User: What surface does this nanobody cover on its target, a chromosome organization and biogenesis-related protein from Trichosporon asahii var. asahii?

Target: MADPSSSGSGPRQLPVNLFTRSDSYAIPQSTYFIPADWRRFQLSELINKVLGHGGDSGVAPVPFDFVVEGEVLRGSLENWVKRHRGDDEETAISIEYMQSVMPPTEAGRWEQEDWVSGISLQRKG

Starting nanobody: EVQLVESGGGLVQPGGSLRLSCAASGFTIDDYAIAWFRQAPGKEREGVSGIWPLFDSPYYADSVKGRFTISSDNAKNTVYLQMNSLRPEDTAVYYCARVPLLGPRLNDPSYVDYWGKGTLVTVSS

Predicted structure:
Amino acid sequence: MADPSSSGSGPRQLPVNLFTRSDSYAIPQSTYFIPADWRRFQLSELINKVLGHGGDSGVAPVPFDFVVEGEVLRGSLENWVKRHRGDDEETAISIEYMQSVMPPTEAGRWEQEDWVSGISLQRKG
Amino acid sequence: EVQLVESGGGLVQPGGSLRLSCAASGFTIDDYAIAWFRQAPGKEREGVSGIWPLFDSPYYADSVKGRFTISSDNAKNTVYLQMNSLRPEDTAVYYCARVPLLGPRLNDPSYVDYWGKGTLVTVSS
């Protein structure tokens, strides 16, 4: 079915409440408006920017994962809204963020000696 | 001090092209969204295009999609609006605007916290 409300009059922005259980990663509590087509990557970069990570700060960006009202975010926010709210884009979405369970350092370390020697020959290029 | 300086406006014939520049100073465009608005005589100020430079995430109003291209040069702290296939209805004063990265909707002029002085674009044979 056609979706006339998405005809491209500009980025749709969704109201979100972002929170975390880690005091060190907390940002000011408020309702924020963010583009509906953003995914985990843009959200993670946004959180790091607000926390002052990266750039000249001396603090490396932290990879974050997001849980949207109990469900791990796999696609875009608009995909989640369509599945759970239909056409209701006005009700704020509660999103918990947390440091990724598999940070690059840990994942890379346990894979390096066995996994890499077996996998690296299969790169698609 | 925060400043937004537009340039590149002028008189052009229908079907012609112009490139507008918005040079920002007093802040880093990576920390904000930057938008172009326009106001034709006797009309309301309307959003034309915008970008989140940190994410290279562009937005276009339907009336300009496919004809206008927004881009940023983050190293020069400058946003550009390439306007192709110009029409008489594109005649307006074009304003560069700074919009908070999180918070108010991008295309709502009431949430702009700094406006440029505007540059006139006239499309006339």

Reply: The modelled site spans helices, strands and nearby loops. All structures and binding effects here are a prediction model's presumably reasonable guesses, not measurements. Numbering runs sequentially along each chain, not by an antibody scheme.

User: The first candidate puts aspartate in place of the binder's Asn107, in CDR3. Does it show enhanced affinity?

Reply: The starting design has no reliable pose, so Asn107's contacts are unknown. Predicted affinity is enhanced, and the edit is kept. Asp107 makes no consistent target contact, so contacts don't explain the gain.

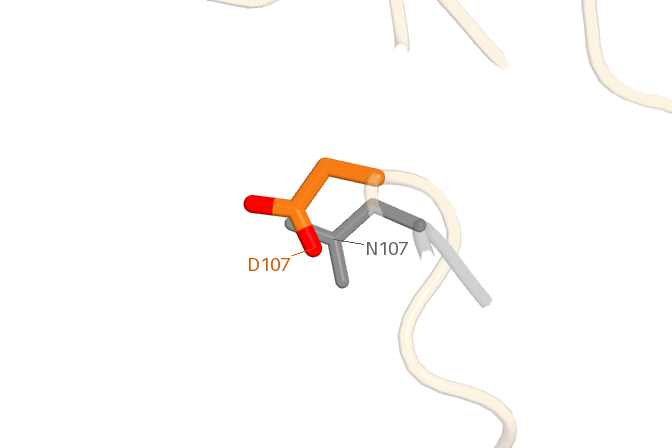
Aspartate (orange) in place of Asn107 (gray), with the old binder overlaid on the new pose and no target residues (otherwise blue) near enough to draw. Only one of the repeated predictions is pictured each time, with dashes for its possible hydrogen bonds; only those that persist from model to model count as bonds in the text.

User: Next come tyrosine in place of Trp52 and isoleucine in place of Val99. In CDR2, Trp52 rests against target Gln13, Pro35 and Trp38; CDR3's Val99 has no lasting contact. Do these edits disrupt association?

Reply: Yes, predicted association is disrupted, and the pose becomes uncertain. Either edit could be responsible.

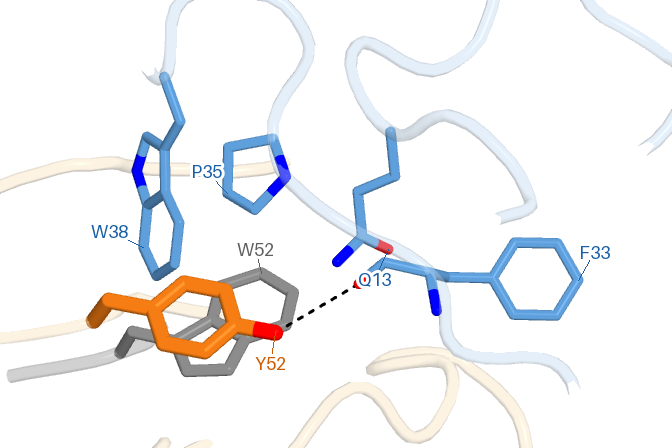
Tyrosine in place of Trp52, with target Gln13, Phe33, Pro35 and Trp38.

User: Would glycine in place of Trp52 change binding, alongside isoleucine in place of CDR3's Pro104, which grazes target Gln13 and Phe33?

Reply: Yes, it is predicted to bind far more weakly, without a dependable pose. Glycine removes the aromatic packing surface, a plausible cost, though the edits aren't separated.

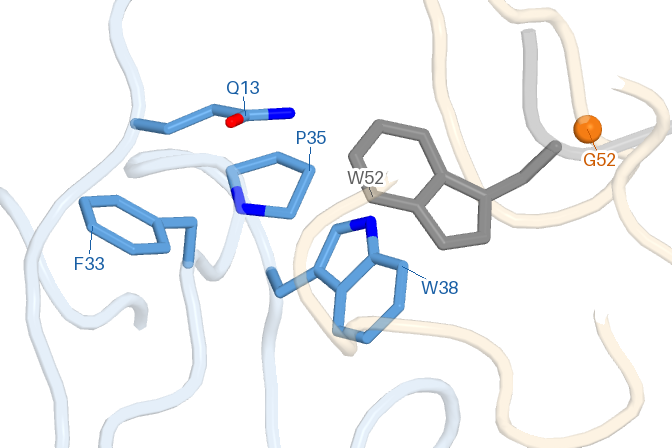
Glycine in place of Trp52, with target Gln13, Phe33, Pro35 and Trp38.

User: At those same positions, will tyrosine in place of Trp52 and arginine in place of Pro104 let the binder engage more strongly?

Reply: No, less strongly, by prediction, and no clear pose emerges. Again, neither edit can be singled out.

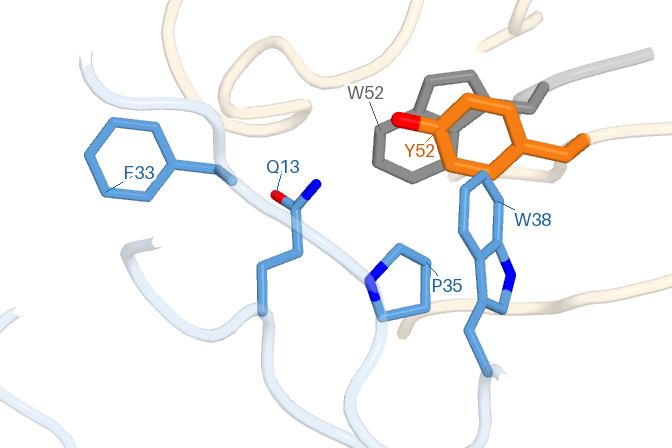
Tyrosine in place of Trp52, near target Gln13, Phe33, Pro35 and Trp38.

User: Can you tell me whether alanine in place of Pro104, alone, improves or worsens binding?

Reply: It worsens predicted binding and leaves the pose unresolved. Since proline only brushes the target, its rigid ring may matter for shaping CDR3.

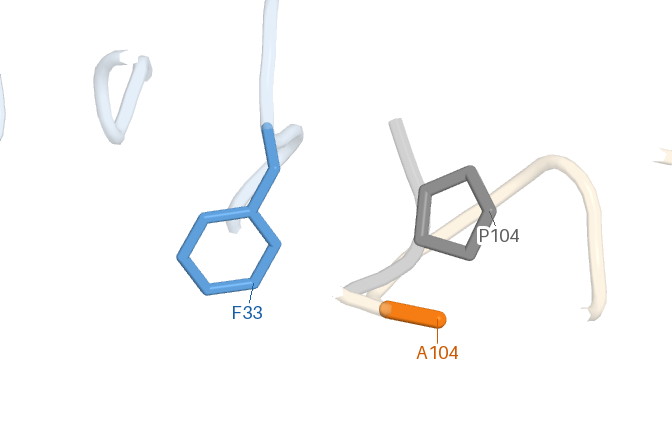
Alanine in place of Pro104, with target Phe33.

User: CDR3's Leu101 lies against target Leu46 and Lys49. With tyrosine in place of Leu101 and tryptophan in place of Pro104, is binding tighter than for the best design so far?

Reply: No, computed binding is far weaker, with no trustworthy pose. Two bulky rings may crowd the interface or distort the loop.

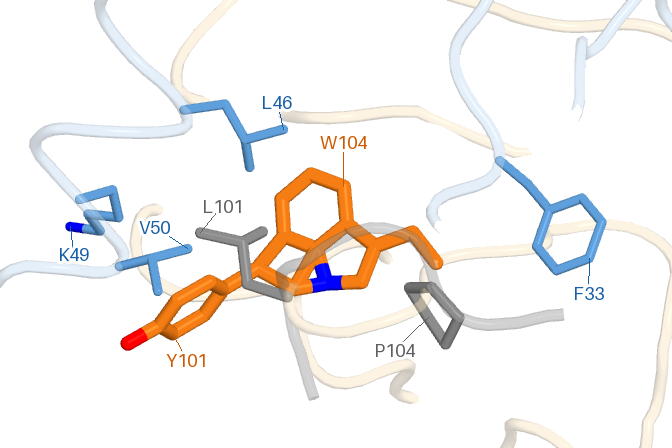
Tyrosine in place of Leu101 and tryptophan in place of Pro104, with target Phe33, Leu46, Lys49 and Val50.

User: CDR1's Asp30 just brushes target Lys49. Does tyrosine in place of Asp30 enhance affinity?

Reply: No, predicted affinity is diminished, and the placement is uncertain. A negative charge near that lysine may help even with little direct contact.

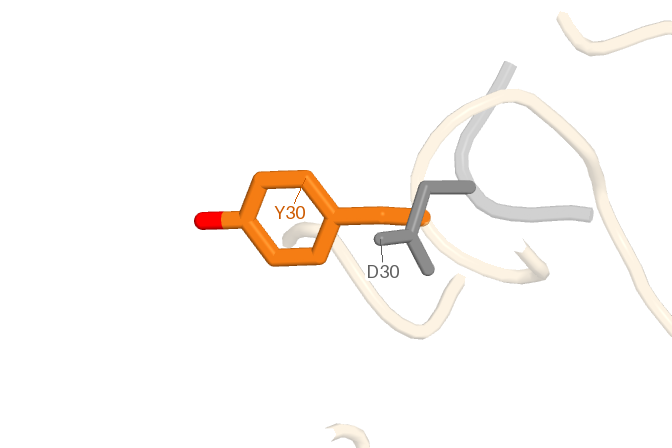
Tyrosine in place of Asp30, with no target residue close enough to draw.

User: Does glutamine in place of Leu101, the neighbour of target Leu46 and Lys49, disrupt association?

Reply: Yes, modelled association is severely disrupted, with no settled pose. A polar amide probably suits the target's leucine and the lysine's hydrocarbon stem poorly.

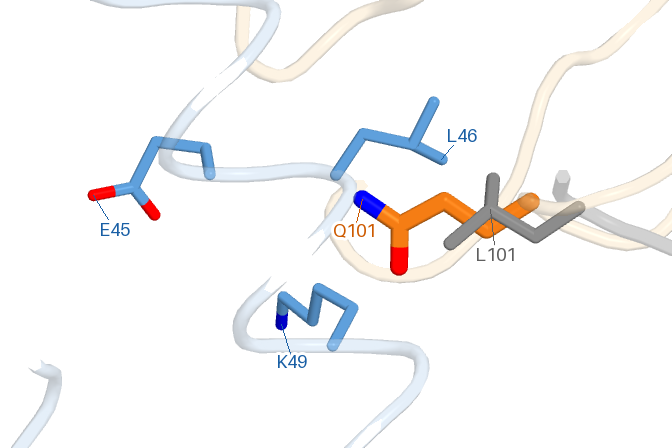
Glutamine in place of Leu101, with target Glu45, Leu46 and Lys49.

User: CDR2's Phe55 meets target Trp38, Gln42, Glu45 and Leu46, while CDR3's Leu102 nestles among target Ile27, Tyr32, Leu46 and Val50. Would tryptophan in place of Phe55 and valine in place of Leu102 change binding?

Reply: Yes, weaker binding is expected, and the pose is unclear. Tryptophan may be too large, valine too short, or both.

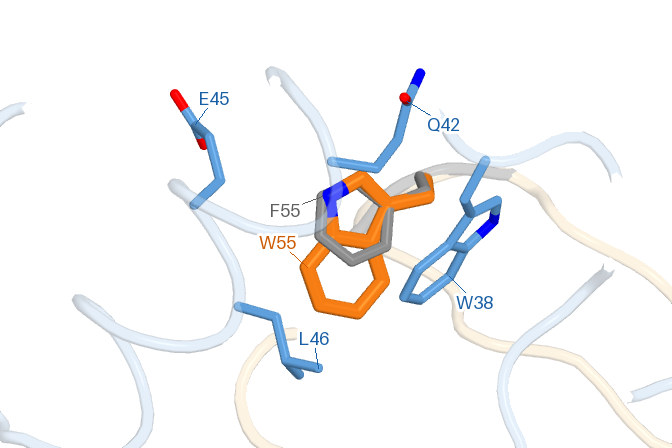
Tryptophan in place of Phe55, overlaid on the earlier pose, with target Trp38, Gln42, Glu45 and Leu46.

User: Will glutamate in place of Leu102, within that same cluster, let the binder engage more strongly?

Reply: No, far less strongly in the prediction, which finds no reliable pose. Burying a charge among largely nonpolar side chains is probably costly.

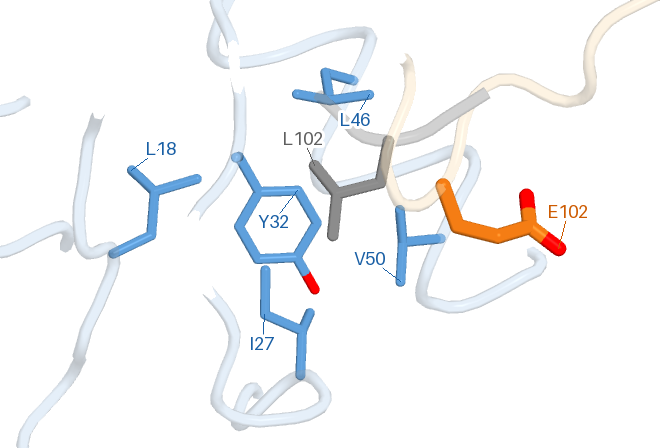
Glutamate in place of Leu102, with target Leu18, Ile27, Tyr32, Leu46 and Val50.

User: CDR1's Asp31 lies against target Lys49, forming a salt bridge. Does serine in place of Asp31, with proline in place of Phe55, improve or worsen binding?

Reply: It greatly worsens predicted binding, leaving no convincing pose. Losing the charge pair, losing the aromatic ring or constraining CDR2 could each contribute.

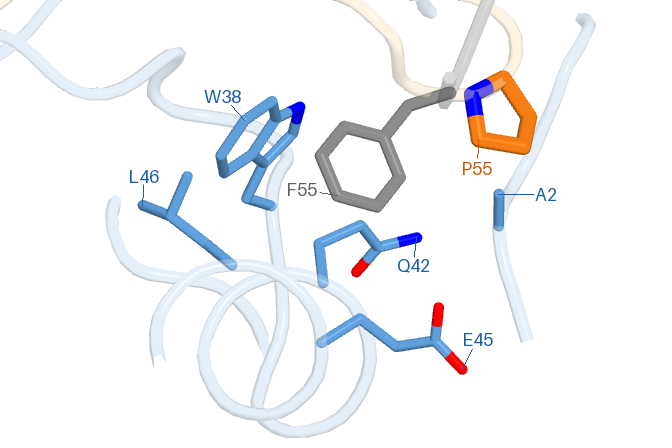
Proline in place of Phe55, overlaid on the earlier pose, with target Ala2, Trp38, Gln42, Glu45 and Leu46.

User: Now take tyrosine in place of Trp52, beside target Gln13, Pro35 and Trp38, and alanine in place of CDR3's Tyr111, which skims target Phe33. Does this candidate bind more tightly?

Reply: Yes, it is predicted to bind far more tightly, and becomes the best design so far. Tyr52 still sits against target Pro35 and Trp38 and hydrogen-bonds to Gln13, while Ala111 has no stable contact. Binder Phe55 gains contact with target Phe41, binder Tyr59 meets target Pro11, and binder Arg105 hydrogen-bonds to that proline's backbone.

Tyr52 also appeared in two weaker candidates, so its hydroxyl is no guarantee. Its earlier partners may have masked a benefit, or trimming Tyr111 may let the loops settle better.

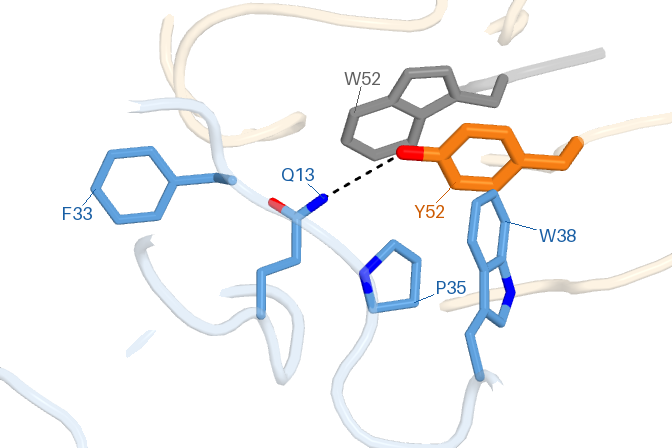
Tyrosine in place of Trp52, beside target Gln13, Phe33, Pro35 and Trp38.

User: Binder Phe55 now touches target Trp38, Phe41, Gln42 and Glu45. Does leucine in place of Phe55 enhance affinity?

Reply: No, predicted affinity is comparable, so phenylalanine stays. Leucine keeps those contacts except Phe41. Binder Leu54, Ser57 and Leu101 gain packing against target Glu45, Trp38 and Val50 respectively, while binder Leu106 loses its packing against target Gln13. These shifts may cancel out.

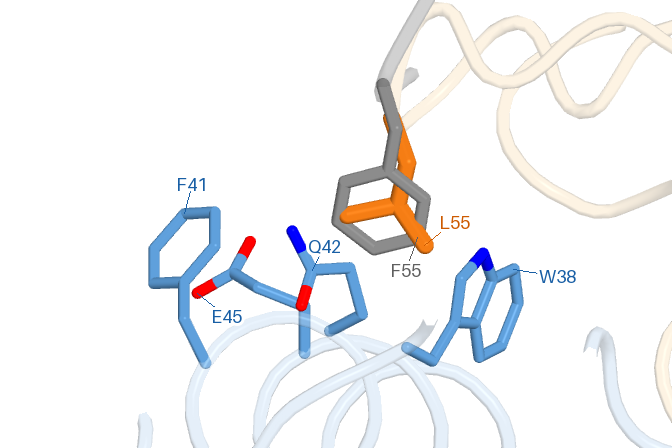
Leucine in place of Phe55, with target Trp38, Phe41, Gln42 and Glu45.

User: CDR2's Tyr59 rests on target Pro11, and binder Leu101 on target Leu46 and Lys49. Do phenylalanine in place of Tyr59 and asparagine in place of Leu101 disrupt association?

Reply: Yes, computed association is badly disrupted, and the pose is uncertain. The earlier glutamine result points toward polarity at position 101, though losing tyrosine's hydroxyl may also matter.

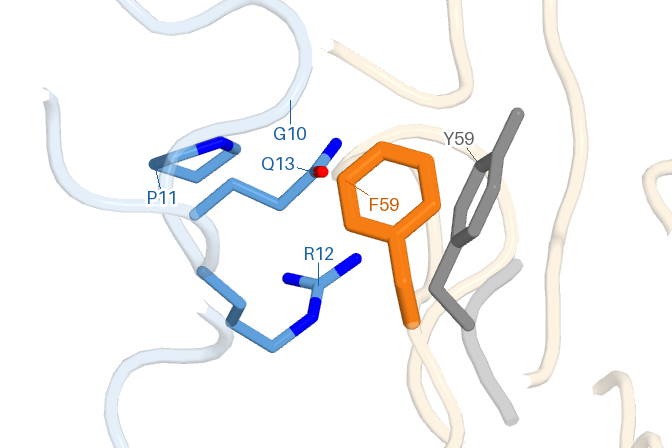
Phenylalanine in place of Tyr59, with target Gly10, Pro11, Arg12 and Gln13.

User: CDR3's Arg105 hydrogen-bonds to target Pro11's backbone and leans on target Phe33. Would proline in place of Arg105 leave the binder binding any differently?

Reply: No, essentially no differently in the model, so arginine stays. Proline keeps the Phe33 contact without the hydrogen bond, suggesting that the bond is dispensable or that a stiffer loop compensates.

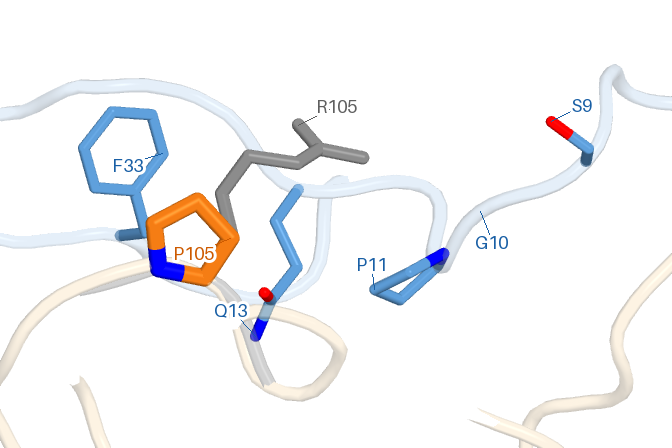
Proline in place of Arg105, with target Ser9, Gly10, Pro11, Gln13 and Phe33.

User: Which design is best overall?

Reply: The one with aspartate in place of Asn107, tyrosine in place of Trp52 and alanine in place of Tyr111. It is predicted to bind far better than the start, with a confidently modelled interface.

Final nanobody: EVQLVESGGGLVQPGGSLRLSCAASGFTIDDYAIAWFRQAPGKEREGVSGIYPLFDSPYYADSVKGRFTISSDNAKNTVYLQMNSLRPEDTAVYYCARVPLLGPRLDDPSAVDYWGKGTLVTVSS

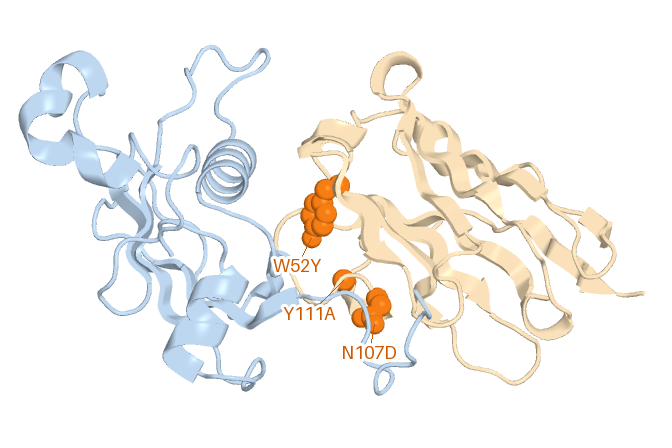
The final complex, with the target pale blue, the binder pale orange and side chains differing from the start as orange spheres.

User: What does this target want from a binder?

Reply: The predictions favor leucines at binder positions 101 and 102, covering target Tyr32, Leu46, Lys49 and Val50. They favor an aromatic ring at 52 against target Pro35 and Trp38, best as tyrosine paired with alanine at 111, and phenylalanine or leucine at 55.

Around that core, they favor aspartates at binder positions 30 and 31 near target Lys49, aspartate at 107, which ends up against target Pro11, and proline at 104. Modelled hydrogen bonds also link binder Ser57 to target Trp38, and the backbones of binder Gly103 and Leu106 to target Phe33 and Gln13 respectively. Binder position 105 accepts arginine or proline.

They argue against polar side chains at 101, negative charge at 102 and replacing Pro104, and, less certainly because those edits came in pairs, against glycine at 52 or proline at 55.